# Side-chain changes in a minibinder against a bacterial MoaD family protein

Target, a MoaD family protein: MVSVRFYSLLRLMLGREVVELPWEAGETVRSLVQRAEQAVGSPLSRKLLDGDGVLHTGTIILVNRRNIHHLEGLETPIRDGDTVALFPPGAGG

Starting binder: SKEDLRKAAELSQVFIEGLMDAESEVFDRVVAENPGDQAEITRKISRNHGLFVESKSKGDVASAAFRSGKITLDEYDAELDKILAEFKAAS

In silico complex, binder last:
């Protein structure tokens, strides 16, 4: 299982703190965000990524407490048992 | 040094985890204190989100100052502690 945790305005919008998903071989942060979006039935990708599939400025994504900026970005591999934290961008400043 | 860079990266991770933990605690408190008042919950969470973004930005500025040699590792550590304490006090 992989845990996806929602923070702040994202947690408020979704009305939930966490979703648990079965881990899939070859999972990345990008694919996990898409699967989490399908599971919660809300447009997570639009809140976290721009139209080019790049993180909005101010989005924070951690994999096991490590910012993906220090890893492989959205292509960071996800392993079984990982916890992923999603913190949305600000309201423009 | 390479050791200082490793230590700074660890300090940065502890800092962001501390901010996110503190935000989560505020979220739980706001919901518990305002049962059924969705407008007040939204107002308070939105305010705290702005405070979080400001604190993260201050941390980024401090990180840049450390990486450029303008402040020492110890000064960076102290600045992050200060930012986190100020966020908790304002939240």
């Amino acid at each position: 299982m992989v845990s996806v945790r929602f923070y702040s305005l994202l947690r408020l919008m979704l009305g939930r703190e966490v979703v648990e998903l079965p881990w899939e071989a070859g999972e990345t942060v990008r694919s996990l965000v898409q699967r989490a979006e399908q599971a919660v039935g809300s447009p997570l990708s639009r809140k976290l990524l721009d139209g080019d599939g790049v993180l909005h400025t101010g989005t924070i994504i951690l994999v096991n407490r490590r910012n993906i900026h220090h890893l492989e970005g959205l292509e960071t591999p996800i392993r079984d048992g990982d916890t992923v934290a999603l913190f949305p961008p600000g309201a423009g400043g | 040094s390479k050791e200082d860079l490793r230590k700074a990266a660890e300090l940065s991770q502890v800092f962001i985890e501390g901010l996110m933990d503190a935000e989560s605690e505020v979220f739980d408190r706001v919901v518990a204190e305002n049962p059924g008042d969705q407008a007040e919950i939204t107002r308070k969470i939105s305010r705290n989100h702005g405070l979080f973004v400001e604190s993260k930005s201050k941390g980024d500025v401090a990180s840049a100052a450390f990486r450029s040699g303008k402040i020492t590792l110890d000064e960076y550590d102290a600045e992050l502690d200060k930012i986190l304490a100020e966020f908790k006090a304002a939240s």

All structures and binding outcomes here rest on prediction rather than measurement.

## Helix 1 and the target's strands and arginines

The first design pairs M20->L in binder helix 1 with S46->T in helix 2. Per the model, the pair probably enhances recognition of the target. L20 rests against target Y7, L62 and F87, as methionine does, while either residue at 46 only grazes target L9. The less flexible leucine may suit this hydrophobic patch, but neither change is tested alone. This design becomes the template, the best so far and the base for further changes.

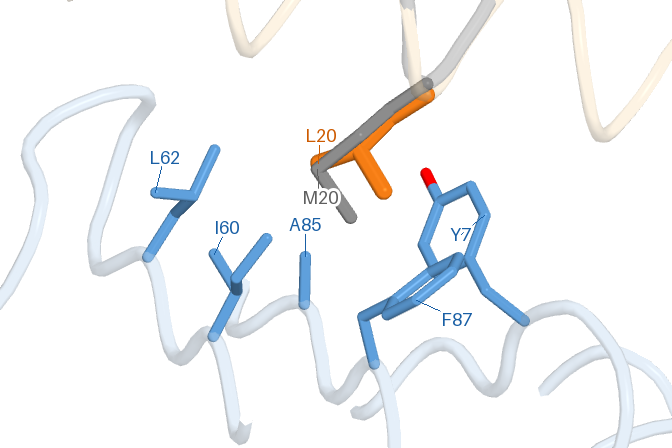
M20->L beside target Y7, L62 and F87, with the old side chain gray, the new one orange and target residues blue. Only one of the repeated predictions is pictured each time, with dashes for its possible hydrogen bonds; only those that persist from model to model count as bonds in the text.

Next is D28->E, and the predicted outcome is about the same affinity. Either acid forms a salt bridge with target R11, though the longer glutamate also approaches the negative charge of target E17. The template keeps D28.

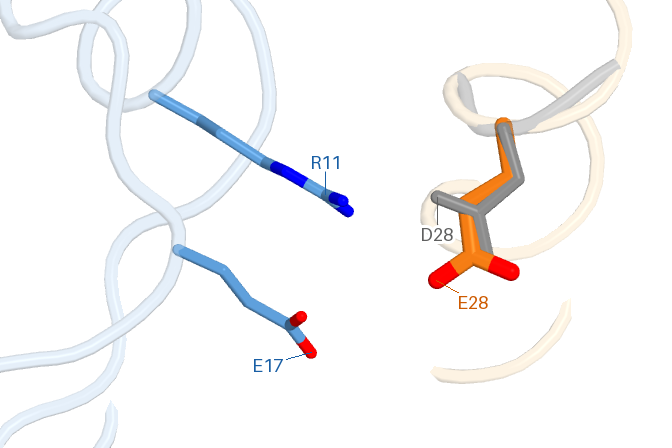
D28->E with target R11 and E17.

The binder's E17->Q variant is predicted to engage the target more strongly than the template does. Glutamine still lies against target R65 but gives up the salt bridge, and binder D28 now sits near the like charge of target E17. These contacts do not explain the gain. Q17 joins the template.

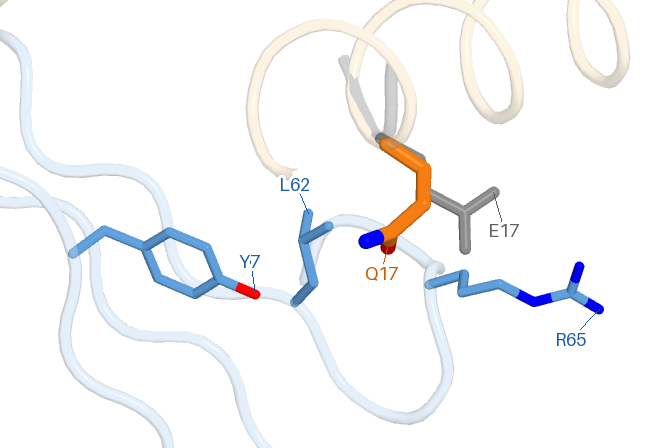
Binder E17->Q with target Y7, L62 and R65.

## Around target S8, R11 and L12, and across to R66

Introduce I45->T in helix 2 and you get no real shift in predicted binding. The smaller, more polar threonine keeps isoleucine's contacts with target S8 and L12, which may be why it is tolerated. Elsewhere, binder Q13 loses target R66 and binder F27 loses target S8. I45 stays.

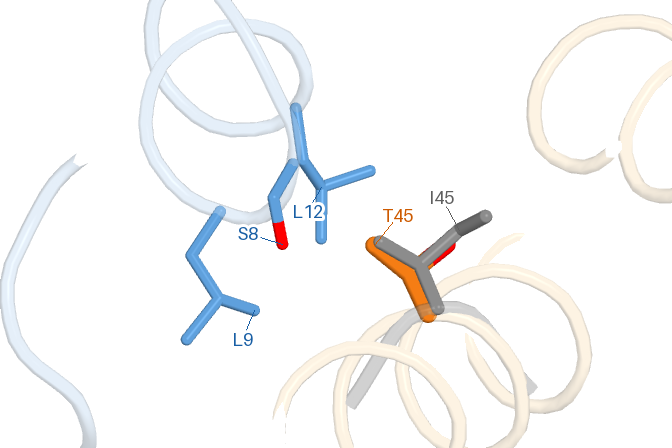
I45->T with target S8, L9 and L12.

According to the model, D28->W probably impairs recognition severely. Tryptophan lies against target R11 and E17 and hydrogen-bonds to the latter, but the salt bridge to R11 is gone, and binder I45 loses target L12. The new contacts, including a hydrogen bond from binder S24 to target R11, apparently cannot make up for these losses. The change is dropped.

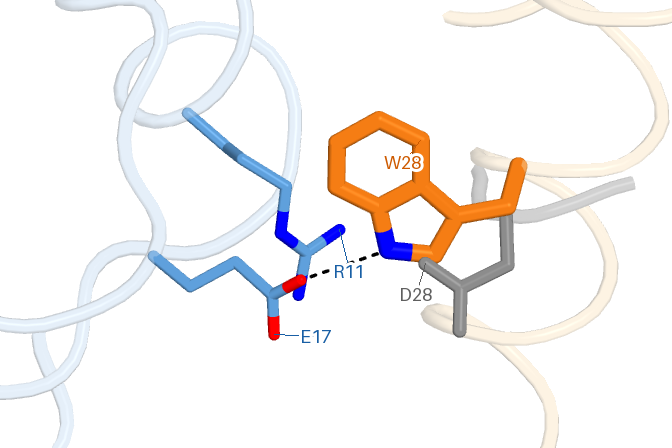
D28->W with target R11 and E17.

For Q13->H with E23->W, both in helix 1, the prediction is a large loss of affinity. Position 13 moves from target R66 to R65. W23 spreads over target Y7, S8 and F87 but lacks glutamate's hydrogen bond to the S8 backbone. Trading that bond for bulk is a plausible cost, though the histidine may share the blame. The template stands.

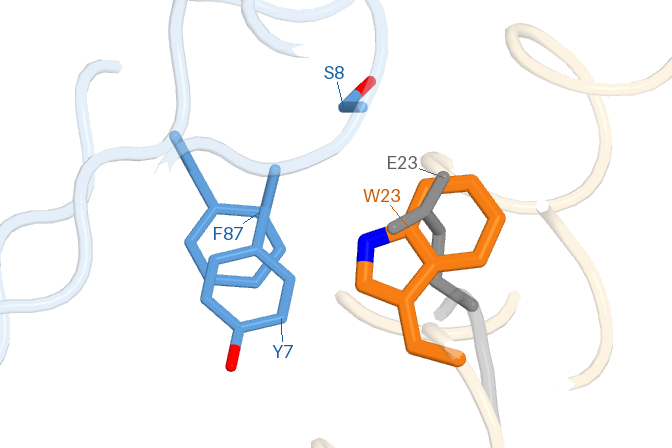
E23->W with target Y7, S8 and F87.

The Q13->E variant is expected to bind about as strongly as the template. Glutamate keeps the contact with target R66 and adds a salt bridge to it. Charged groups must shed water to pair, which may cancel the benefit here. Q13 remains.

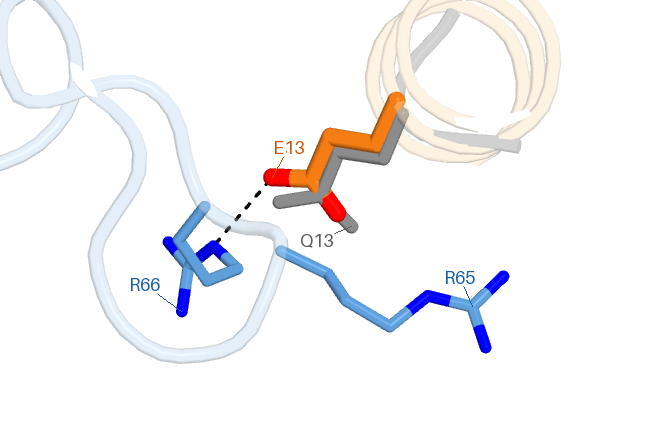
Q13->E with target R65 and R66.

Combine F27->I with I45->M and modelled binding declines steeply. In the template, binder F27 covers target S8, R11 and L12, and binder I45 touches target S8 and L12. Now I27 misses target L12, and M45 misses target S8. Binder T42 also loses target L12, and binder L20 loses target L62 and F87. This suggests a wider disturbance of the packing, which cannot be assigned to either change alone. Neither is kept.

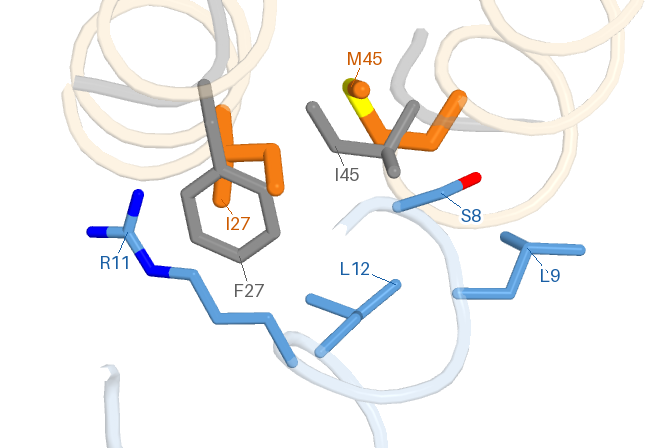
F27->I and I45->M with target S8, L9, R11 and L12.

## The surface around target Y7 and F87

Per the model, L20->Q with F27->H probably weakens recognition. Q20 gains a hydrogen bond to target Y7 but loses leucine's contact with target F87. H27 still reaches target R11 and L12, though no longer S8. Both changes put polar groups where hydrophobic ones sit, and the new hydrogen bonding seems too little compensation. The template is unchanged.

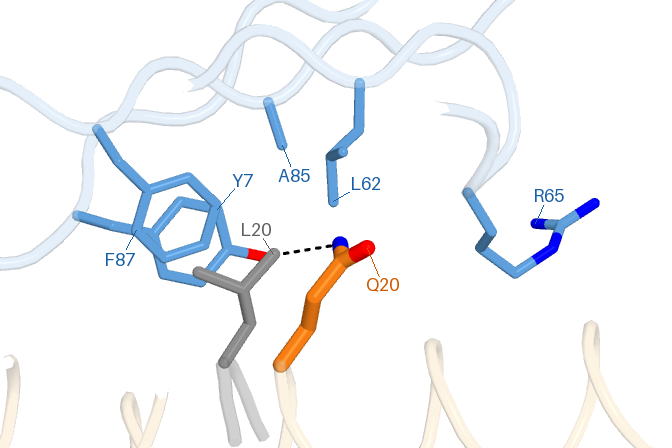
L20->Q with target Y7, L62 and F87.

The next design carries D28->Q and H49->N, and its predicted affinity falls sharply. From helix 2, H49 hydrogen-bonds to target S8 and the backbone of target P89 while nestling against target L9, F87, P88 and G90. The smaller asparagine merely touches target S8. Meanwhile, neutral Q28 gives up the salt bridge and hardly reaches target R11. Either loss could matter, and both changes are set aside.

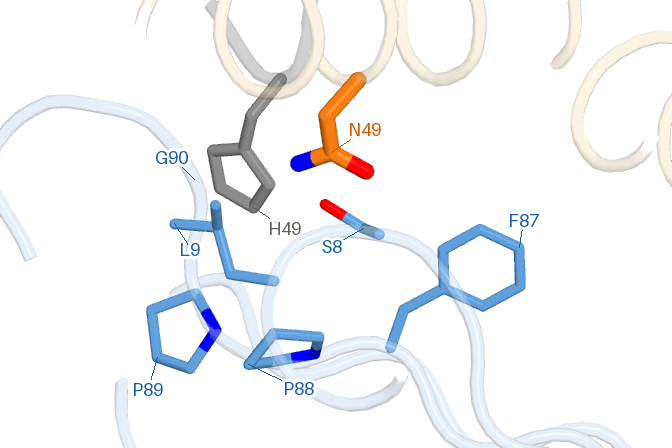
H49->N with target S8, L9, F87, P88, P89 and G90.

The L20->Y variant is predicted to engage the target far less strongly than the template does. Tyrosine keeps leucine's partners, target Y7, L62 and F87, and adds target A85, while binder I16 loses target L62. The large, rigid ring may crowd the patch, or its hydroxyl may be poorly accommodated. Touching more residues need not mean fitting better, and L20 stays.

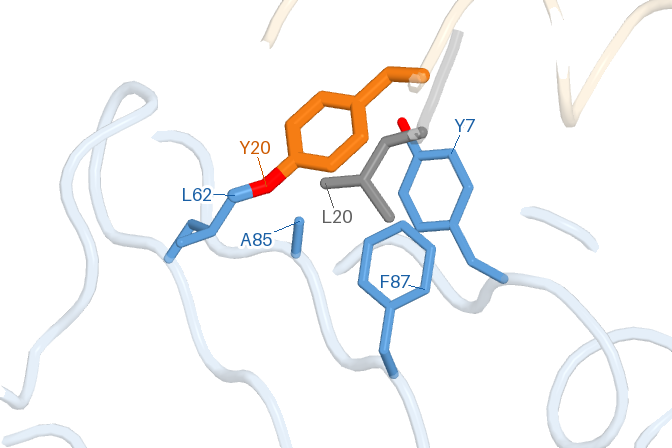
L20->Y with target Y7, L62, A85 and F87.

## Along helix 1, between target R11 and the R65–N67 loop

Make Q13->I and D28->E together and the result is a large decline in predicted binding. In the template these positions meet target R66 and R11, respectively, but the variant cannot be placed reliably on the target, so its contacts are unknown. Since D28->E alone makes little difference on an earlier template, suspicion falls on the isoleucine or the combination. Neither change is carried forward.

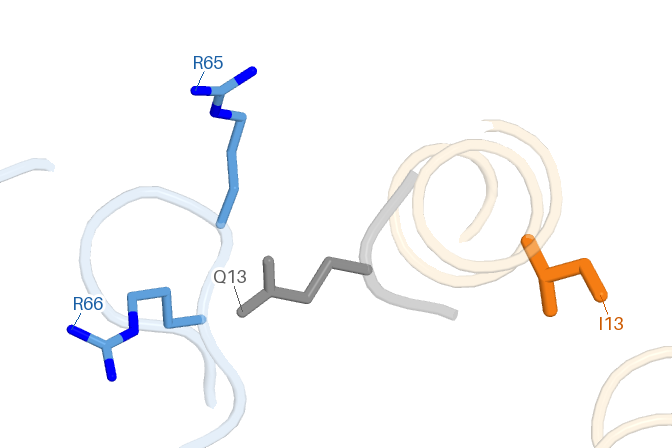
Q13->I laid onto the earlier design's pose, with target R65 and R66.

In the model, L20->M with F27->D probably impairs recognition. Methionine, the starting residue, meets target Y7, L62 and F87 just as leucine does. D27 only brushes target S8, giving up the ring's contacts with target R11 and L12. That lost packing is a likely cost, although undoing the leucine may contribute. The template holds.

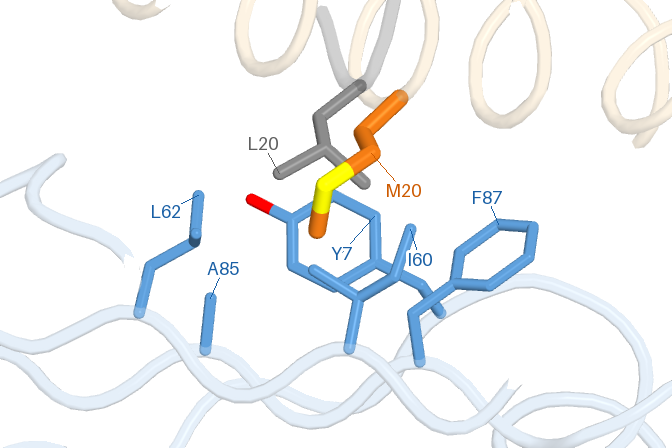
L20->M with target Y7, L62 and F87.

D28->E now returns alone on the current template, with a predicted outcome of essentially unchanged affinity. The salt bridge to target R11 and the closeness to target E17 both persist, and binder S24 gains a hydrogen bond to target R11. D28 is retained. The result also points to I13, alone or in combination, as the trouble in the earlier pair.

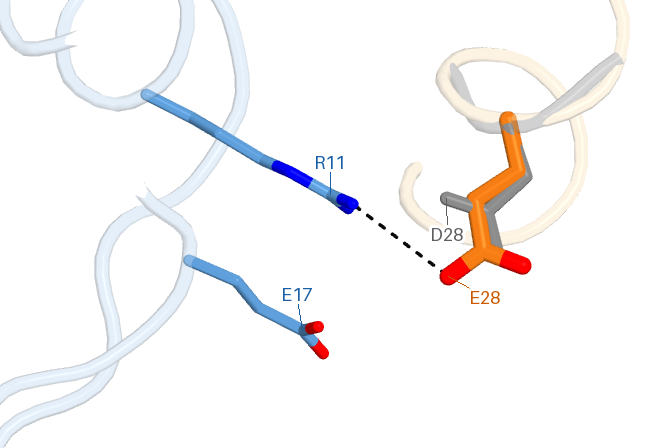
D28->E beside target R11 and E17.

The variant with Q17->L and E23->N is expected to bind less strongly than the template. Leucine preserves glutamine's contact with target R65. The shorter N23 loses the hydrogen bond to the backbone of target S8 and only skims that surface. Both designs that replace E23 lose this bond and fare worse, which suggests that it matters, though each carries a second change. Q17 and E23 stay.

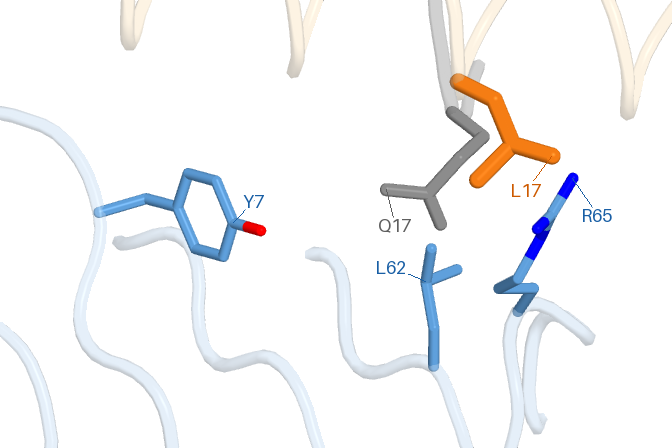
Q17->L with target Y7, L62 and R65.

Introduce Q13->D and you get an improvement in predicted binding. Aspartate keeps the contact with target R66 and adds hydrogen bonds to target H70 and the backbone of target N67. Binder A9 now meets target H70, and binder Q17 reaches target L62. Glutamate offers the same charge without a gain, so the shorter side chain probably helps by placing its carboxylate where these bonds can form. D13 joins the template.

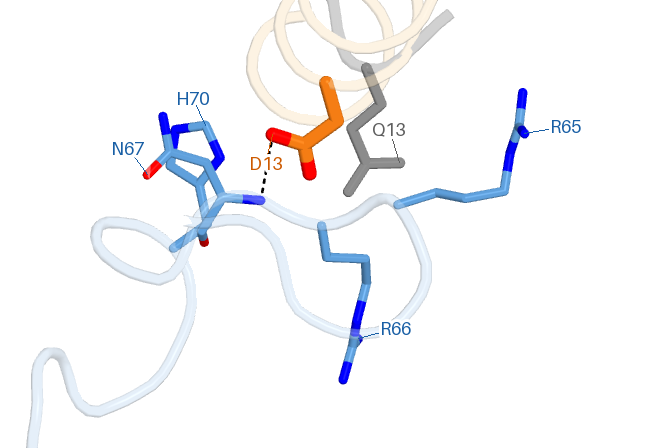
Q13->D with target R65, R66, N67 and H70.

## The whole interface

The best design overall carries Q13->D, E17->Q, M20->L and S46->T. It is predicted to bind far better than the starting binder, and its interface is modelled with confidence.

Final binder: SKEDLRKAAELSDVFIQGLLDAESEVFDRVVAENPGDQAEITRKITRNHGLFVESKSKGDVASAAFRSGKITLDEYDAELDKILAEFKAAS

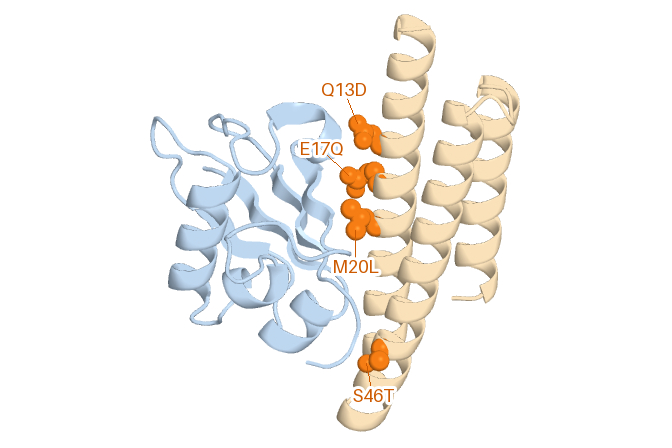
The final complex, with the target pale blue, the binder pale orange and side chains that differ from the start as orange spheres.

The predictions favor a closely fitted hydrophobic center: leucine at binder position 20 against target Y7, L62 and F87, and phenylalanine at 27 over target S8, R11 and L12. Binder position 45 accepts isoleucine or threonine. Binder I16, T42, F52 and K56 add packing but are never varied.

Around that center, they favor aspartate at 13 for target N67 and H70, glutamine over glutamate at 17, and either acid at 28 for target R11. They also favor keeping binder E23 and H49, with their hydrogen bonds around target S8, although that evidence comes from paired changes.

They argue against tyrosine at 20 and tryptophan at 28. Less certainly, they disfavor isoleucine at 13, glutamine at 20, and smaller or polar replacements for the ring at 27.